The site on this JmjC domain-containing protein posed a mixed chemical problem. A binder had to satisfy the backbone hydrogen-bonding groups of an exposed strand, cover the aliphatic, aromatic and proline side chains around it, and accommodate several acidic residues.

Target sequence: QQIIIVYILFLRPLSFLRGKILKKRFFIKDVCVYTLYFFGDNNFTEWGPLFQHYVPPPFRIPGTSPAYSFGIAGSGSGVPFHWHGPGFSEVIFGRKRWFLYPPDQTPHFHPNETTLAWLQHTYPTLPPALRPLECTLRPGEVLYFPDRWWHATLNLDTSVFISTFLG

Starting minibinder, 63 residues: MKFELILNEKELVKFIELFDKLTKKDKSDYWILVAKRDPDTRTYRVEFNDKEEFEKFKKALNK

Computed backbone of the complex, before any changes:
């Protein structure tokens, strides 16, 4: 955890404001990224400088302020199915698989199951009509998740990602 | 066969508003919205694999 904090301050050379990725990866090469998932609330005074260089997609909900969350997570990690308000998610490095269901199609999953376990044990048993919408999000791509859509994620690589929560 | 819209920031806002309306009204048209972002030009590329959906969005954005 302490190592991650130090090297996140070096993300500035990635030129997030311009969307370019400088391939000199001091943060990825200098960080021992394990099977560790770090993704949380924006209660980060130490994260504030990072976010001032991020230009989110332009969509806003009137009368709200967007919230940002930054994460670094290892291959095989992810977030099980859940839902919340709408937002965007962007991958800076790595690849992240997304599984989505509309609000009225509750996914079949076990609450204590990781996304990887769900993919290995539950997903193959689903009839085609009950399978999720899926995509793999890569650097340069941004996903919009609408209000109350169910989603689960699986990092296919060690991934660096930013989400914007609109409401 | 691919069909694509390249949207500036204002057009993306309109696109998302349309996408939200359609997902509330026509559940048979559920899809994932992923856009390729170009920060240098501030444009977003949305790809369709269905001509009818492409024409539907293209027409609606020009209103």

All structures and changes in binding described here were computed, not measured. In the starting model, the binder's second strand paired with target Gly140, Val142 and Tyr144. Its first helix lay across target Pro58, Phe59, Phe88 and Tyr144, and the intervening loop reached target Leu100, Leu133 and Trp149. Each variant was built from the running best and compared with it.

Tyrosine in place of Phe19, in the binder's first helix, was flagged as a large predicted gain in affinity. The ring still lay against target Tyr144 and now also met Pro146, suggesting that the added hydroxyl usefully extended its reach. The mutation was carried forward.

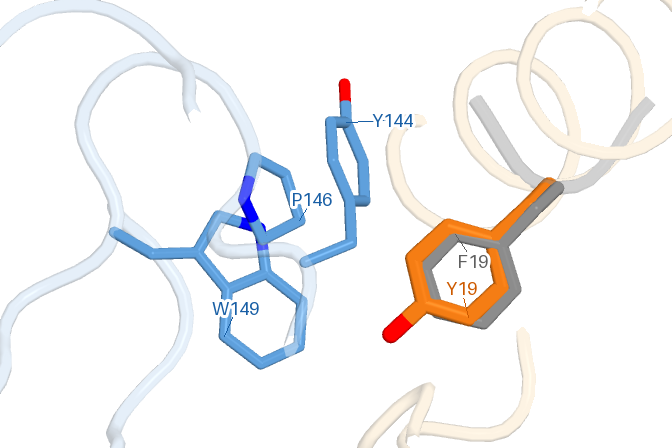
Tyrosine (orange) in place of Phe19 (gray), with target Tyr144, Pro146 and Trp149 (blue). In every panel, a dashed line is a polar contact in that particular model; only those that persist from model to model count as bonds in the text.

Carrying asparagine in place of Arg37 and methionine in place of Arg42, the binder was predicted to attach far less firmly. Strand residue 37 kept its backbone bond to target Gly140 but lost a salt bridge to Glu90, a hydrogen bond to the Val55 backbone and packing on Val142. Residue 42, on the next strand, lost a glancing contact with target Val55. Leaving Glu90 unpartnered may have mattered, although neither mutation was isolated.

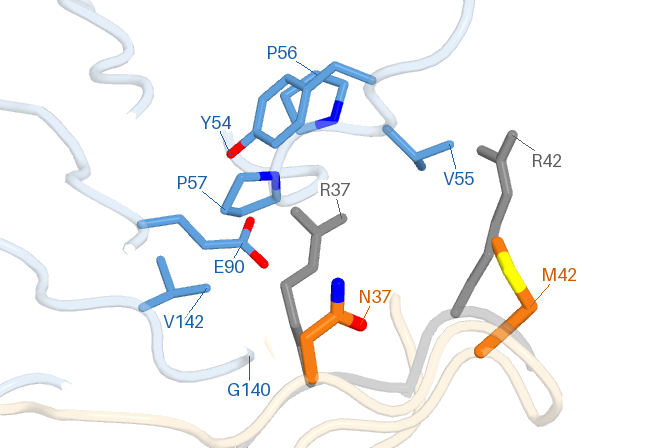
Asparagine and methionine in place of Arg37 and Arg42, with target Val55, Glu90, Gly140 and Val142.

With histidine in place of Leu33, the modelled grip was far looser. The leucine had packed against target Tyr144 and paired with its backbone, whereas the variant could not be placed reliably. A polar ring may suit this strand position poorly.

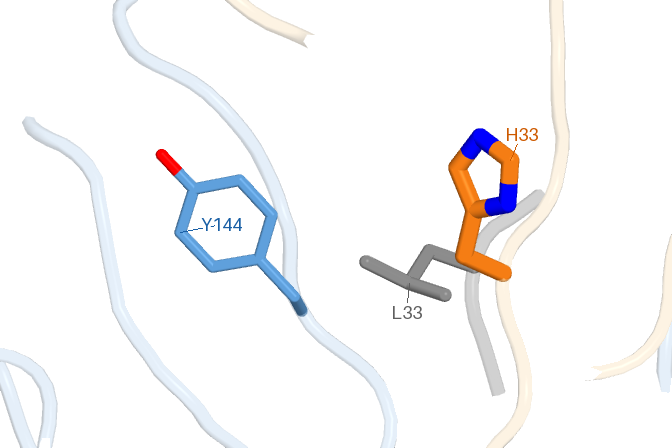
Histidine in place of Leu33, with target Tyr144.

Leucines in place of Ile16 and Asp20 signalled a large loss of predicted affinity. These helix residues had both touched target Tyr144, with Asp20 hydrogen-bonding to it and Ile16 also reaching Phe88. Leucine cannot make that side-chain bond, but no dependable structure emerged and either mutation could have been responsible.

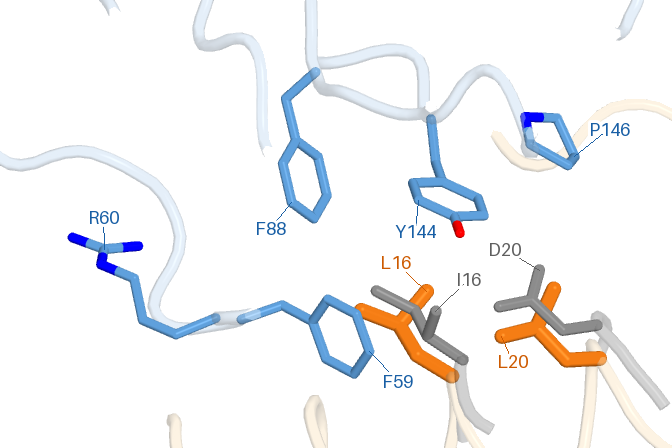
Leucines in place of Ile16 and Asp20, with target Phe59, Phe88 and Tyr144.

Given isoleucine in place of Leu33, the binder was expected to attach less firmly. Backbone pairing and packing with target Tyr144 survived, but the binder shifted: its Val34 gained target Cys135 while its Thr23 left Trp149. Branching close to the backbone may have altered how the strand sat.

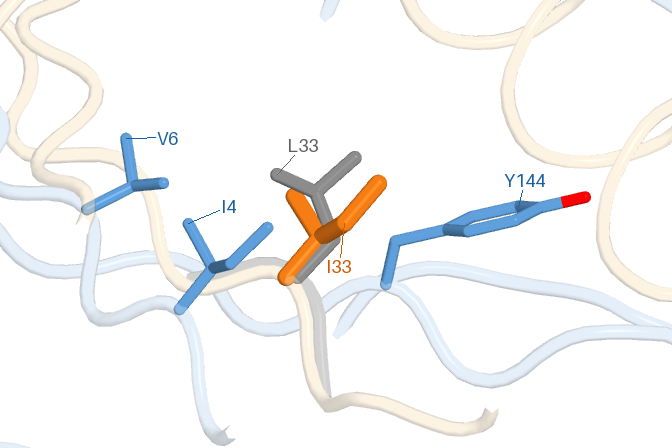
Isoleucine in place of Leu33, with target Ile4, Val6 and Tyr144 and the earlier binder laid onto the new pose.

The variant with valine in place of Ile32 and proline in place of Arg37 had a much looser predicted grip and an uncertain placement. Loop residue Ile32 had nestled among target Leu100, Leu133, Glu134, Cys135 and Leu143. Valine offers less bulk there, and proline lacks both arginine's charge and a backbone NH, but their effects could not be separated.

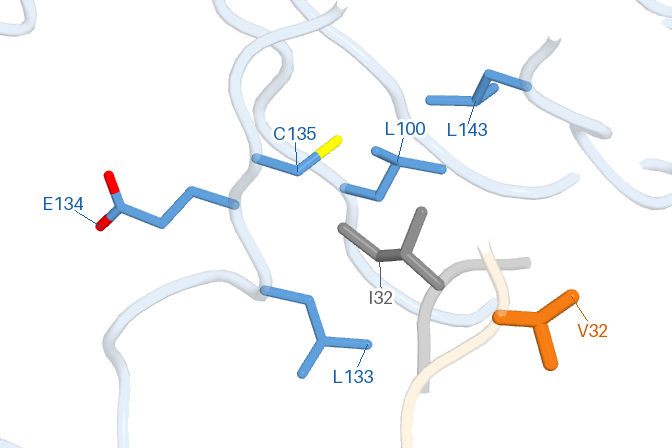
Valine in place of Ile32, laid onto the earlier pose, with target Leu100, Leu133 and Cys135.

Lysine in place of Ala35, with phenylalanine in place of Tyr44, was flagged for a large predicted loss. Ala35 had paired with the backbone of target Val142, and Tyr44 had rested on Pro58 and Val142. Placing a charge near these nonpolar groups may have been costly, as may removing the hydroxyl; the model was too uncertain to tell.

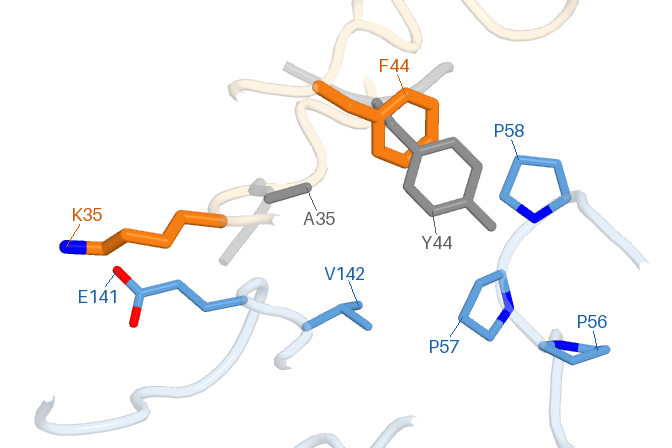
Lysine and phenylalanine in place of Ala35 and Tyr44, with target Pro58, Glu141 and Val142.

Carrying tyrosine in place of Val34 and threonine in place of Arg37, the binder was computed to hold far less firmly, with no trustworthy arrangement. Val34 had fitted against target Leu137, Glu141 and Leu143, where a large ring might not. Threonine also could not reproduce the salt bridge to target Glu90.

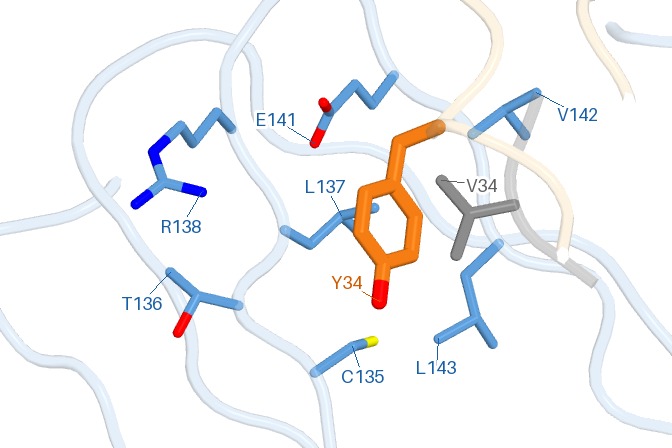
Tyrosine in place of Val34, laid onto the earlier pose, with target Leu137, Glu141 and Leu143.

Threonine in place of Ile32 left the predicted grip far looser. Of the target patch that isoleucine had covered, threonine touched only Cys135, which binder Val34 now also reached. This single mutation suggested that the patch needs a larger, nonpolar side chain.

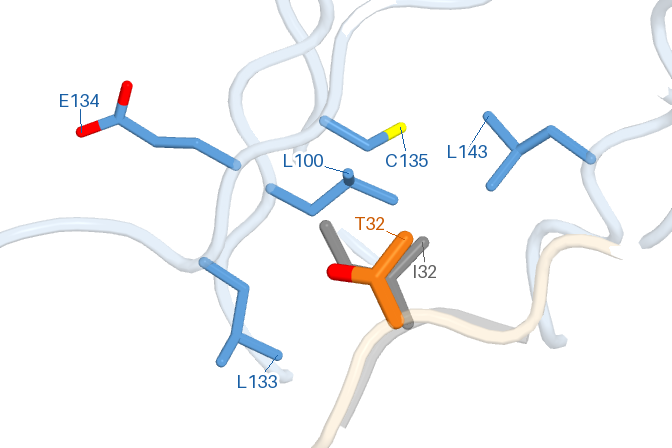
Threonine in place of Ile32, with target Leu100, Leu133, Cys135 and Leu143.

Serine in place of Glu9 and asparagine in place of Ile16 registered as a large loss in computed affinity. Glu9 had leaned on target Pro58, and Ile16 on Phe88 and Tyr144. The new contacts could not be established, but short polar side chains would probably cover these rings poorly.

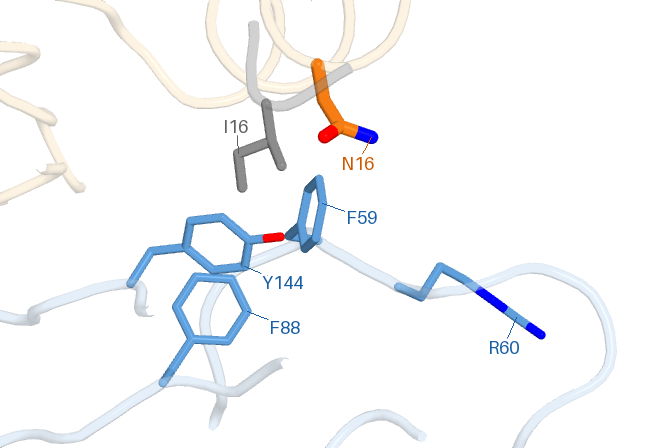
Asparagine in place of Ile16, with target Phe59, Phe88 and Tyr144.

With phenylalanine in place of Ile16, the binder was predicted to attach far less firmly, and its position was unresolved. Hydrophobicity alone therefore seemed insufficient: the space beside target Phe88 and Tyr144 may favor isoleucine's particular shape.

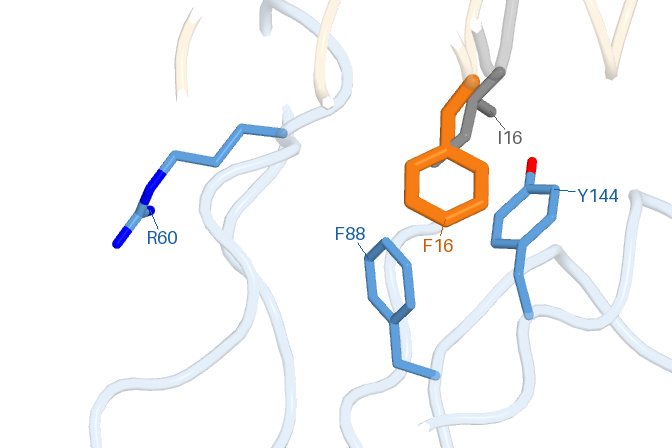
Phenylalanine in place of Ile16, with target Arg60, Phe88 and Tyr144.

With leucine in place of Ile32, the modelled grip was about as tight as before. Leucine retained target Leu100, Leu133, Glu134 and Cys135 and gave up Leu143, with small contact changes elsewhere. Similar nonpolar bulk apparently sufficed, but the running best kept isoleucine.

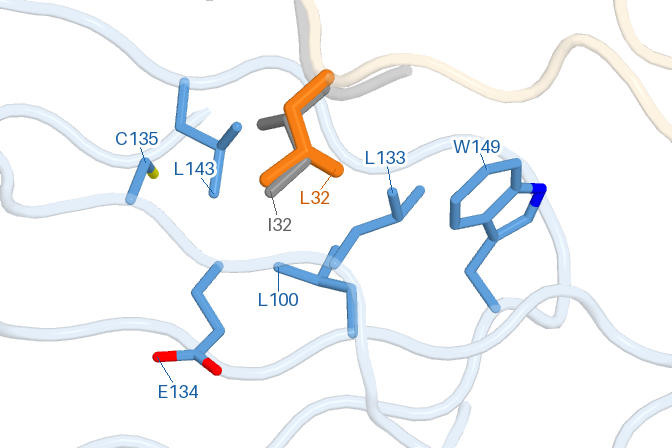
Leucine in place of Ile32, with target Leu100, Leu133, Cys135 and Leu143.

Leucines in place of Thr23 and Ala35 were flagged as a predicted affinity gain. Helix residue 23 added target Pro146 to its contact with Trp149, while strand residue 35 kept its backbone bond to Val142 and reached Phe88. Binder Val34 exchanged target Glu141 and Leu143 for Cys135, and binder Tyr44 gained Pro57. Wider nonpolar coverage plausibly explained the joint effect, and both mutations were retained.

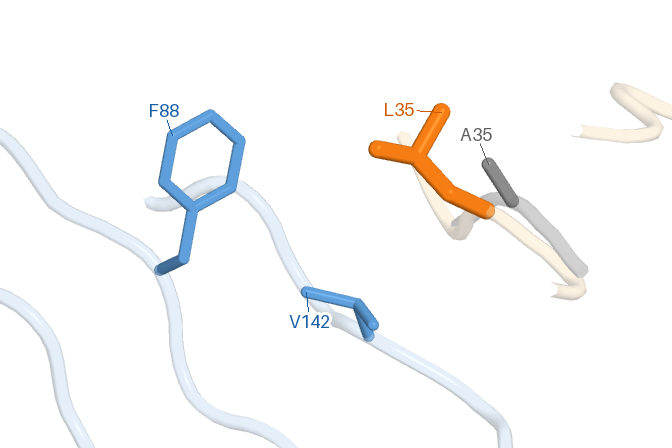
Leucine in place of Ala35, with target Phe88 and Val142.

Bearing valine in place of Trp31, the binder was expected to attach far less firmly. The tryptophan had only grazed target Leu133 and Trp149, and valine made no persistent contact. So small a change did not explain the result; the large ring may have supported the binder's own loop.

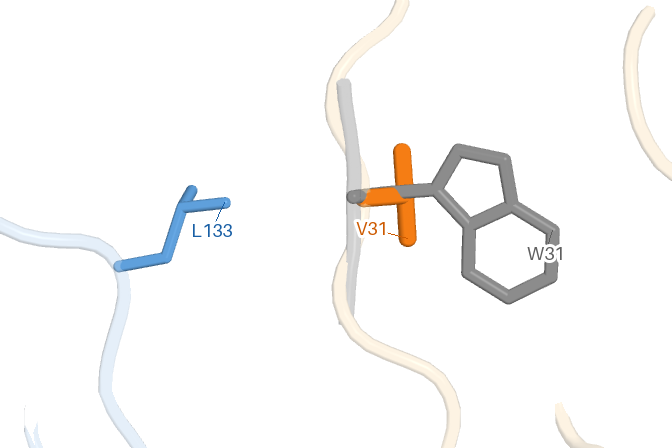
Valine in place of Trp31, with target Leu133.

The variant with methionine in place of Lys36 and lysine in place of Arg37 had a far looser computed grip. Both positions kept their contacts, including those with target Glu141 and Glu90, respectively. However, the binder shifted, breaking the salt bridge from its Lys27 to target Asp104, moving Val34 from target Leu137 to Glu141 and lifting Leu35 off Phe88. The cost may thus have arisen away from the mutated residues.

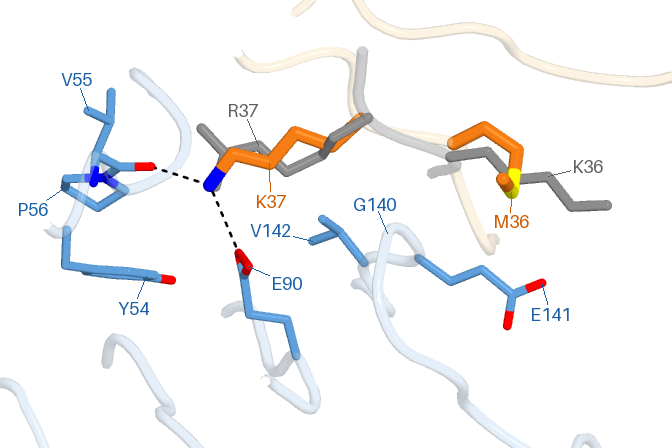
Methionine and lysine in place of Lys36 and Arg37, with target Val55, Glu90 and Glu141.

Proline in place of Tyr30 and tyrosine in place of Pro39, both in loops, signalled a gain in predicted affinity. Residue 30 kept target Pro102 and Trp149 and added Leu133. Residue 39, previously without a stable partner, hydrogen-bonded to target Glu90. Together these apparently outweighed the loss of binder Lys27's salt bridge to Asp104, and both entered the running best.

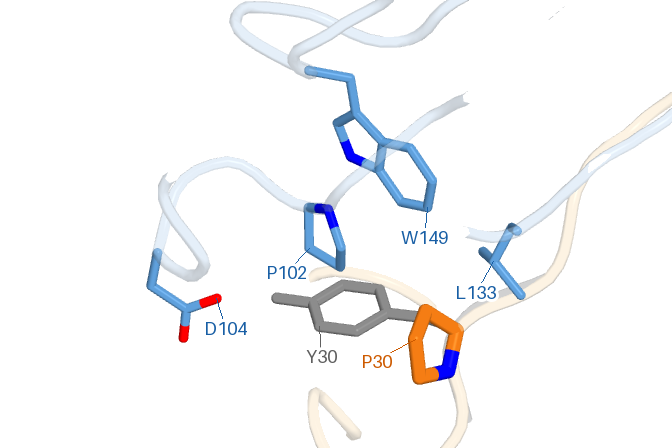
Proline in place of Tyr30, with target Pro102, Asp104, Leu133 and Trp149.

Carrying proline in place of Glu17 and glutamate in place of Ile32, the binder was predicted to hold far less firmly. Pro17 packed against target Phe59, which Glu17 had merely brushed, but Glu32 left its patch entirely. Binder Tyr19 and Pro30 also lost contacts, despite some gains nearby. Either helix strain from proline or a misplaced charge could have contributed.

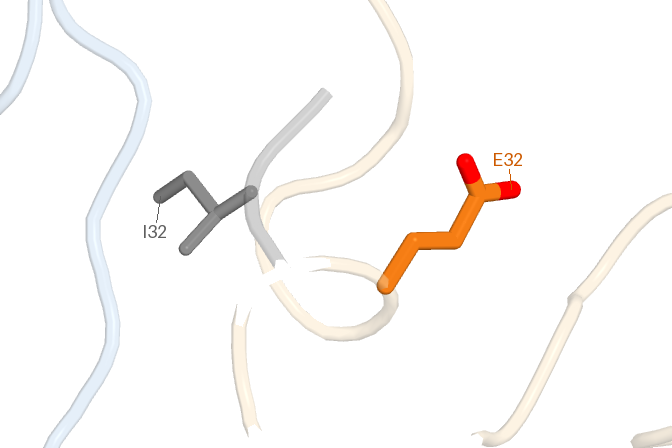
Glutamate in place of Ile32, with the earlier binder laid onto the new pose.

With glutamate alone in place of Ile32, the modelled grip was far looser. Glu32 touched only target Cys135, and binder Pro30 lost Leu133. This mutation was thus damaging by itself, presumably because a carboxylate is costly to bury among leucines.

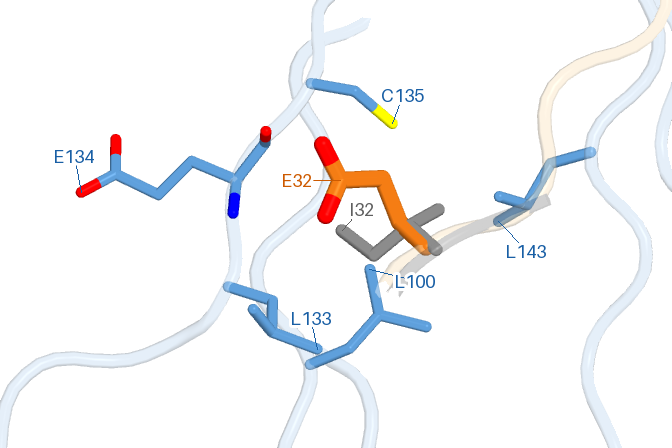
Glutamate in place of Ile32, with target Leu100, Leu133, Glu134 and Cys135.

Tyrosine in place of Asp26 and proline in place of Arg37 registered as roughly neutral for predicted affinity and were not adopted. Loop residue 26 had no lasting target contact in either form. Pro37 kept only the packing on target Val142, giving up the bonds to Val55, Glu90 and Gly140, while packing elsewhere was both gained and lost. The contacts did not clearly explain this tolerance, although binder Tyr39, now bonded to Glu90, may have made the arginine less important.

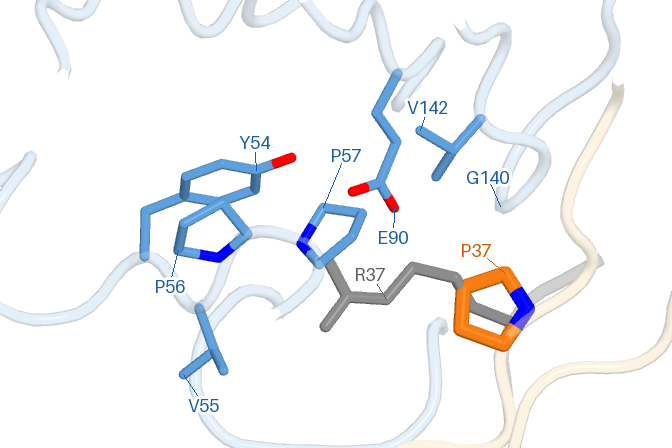
Proline in place of Arg37, with target Val55, Glu90, Gly140 and Val142.

The best design overall combined Tyr19, Leu23, Pro30, Leu35 and Tyr39. It had a confidently modelled interface and was predicted to bind far better than the start.

Final sequence: MKFELILNEKELVKFIELYDKLLKKDKSDPWILVLKRDYDTRTYRVEFNDKEEFEKFKKALNK

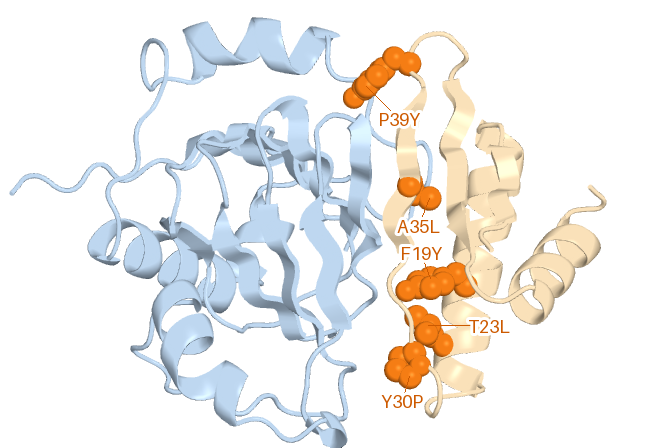
The final complex, with the target pale blue, the binder pale orange and side chains that differ from the start as orange spheres.

The predictions favored a binder strand paired with target Gly140, Val142 and Tyr144 and flanked by closely fitted nonpolar side chains: isoleucine or leucine at binder position 32, leucine at 33 and valine at 34. On the helix they favored Ile16 against the target's aromatic rings and Tyr19 reaching Pro146, with Asp20 retained as a hydrogen-bond partner for Tyr144. Binder Leu23 with Leu35, and Pro30 with Tyr39, were favored as pairs. Target Glu90 appeared to want a polar partner, supplied by Arg37 or Tyr39. The predictions disfavored polar or charged residues at binder position 32, histidine or isoleucine at 33, phenylalanine at 16, and valine in place of Trp31, however slight that tryptophan's contact with the target appeared.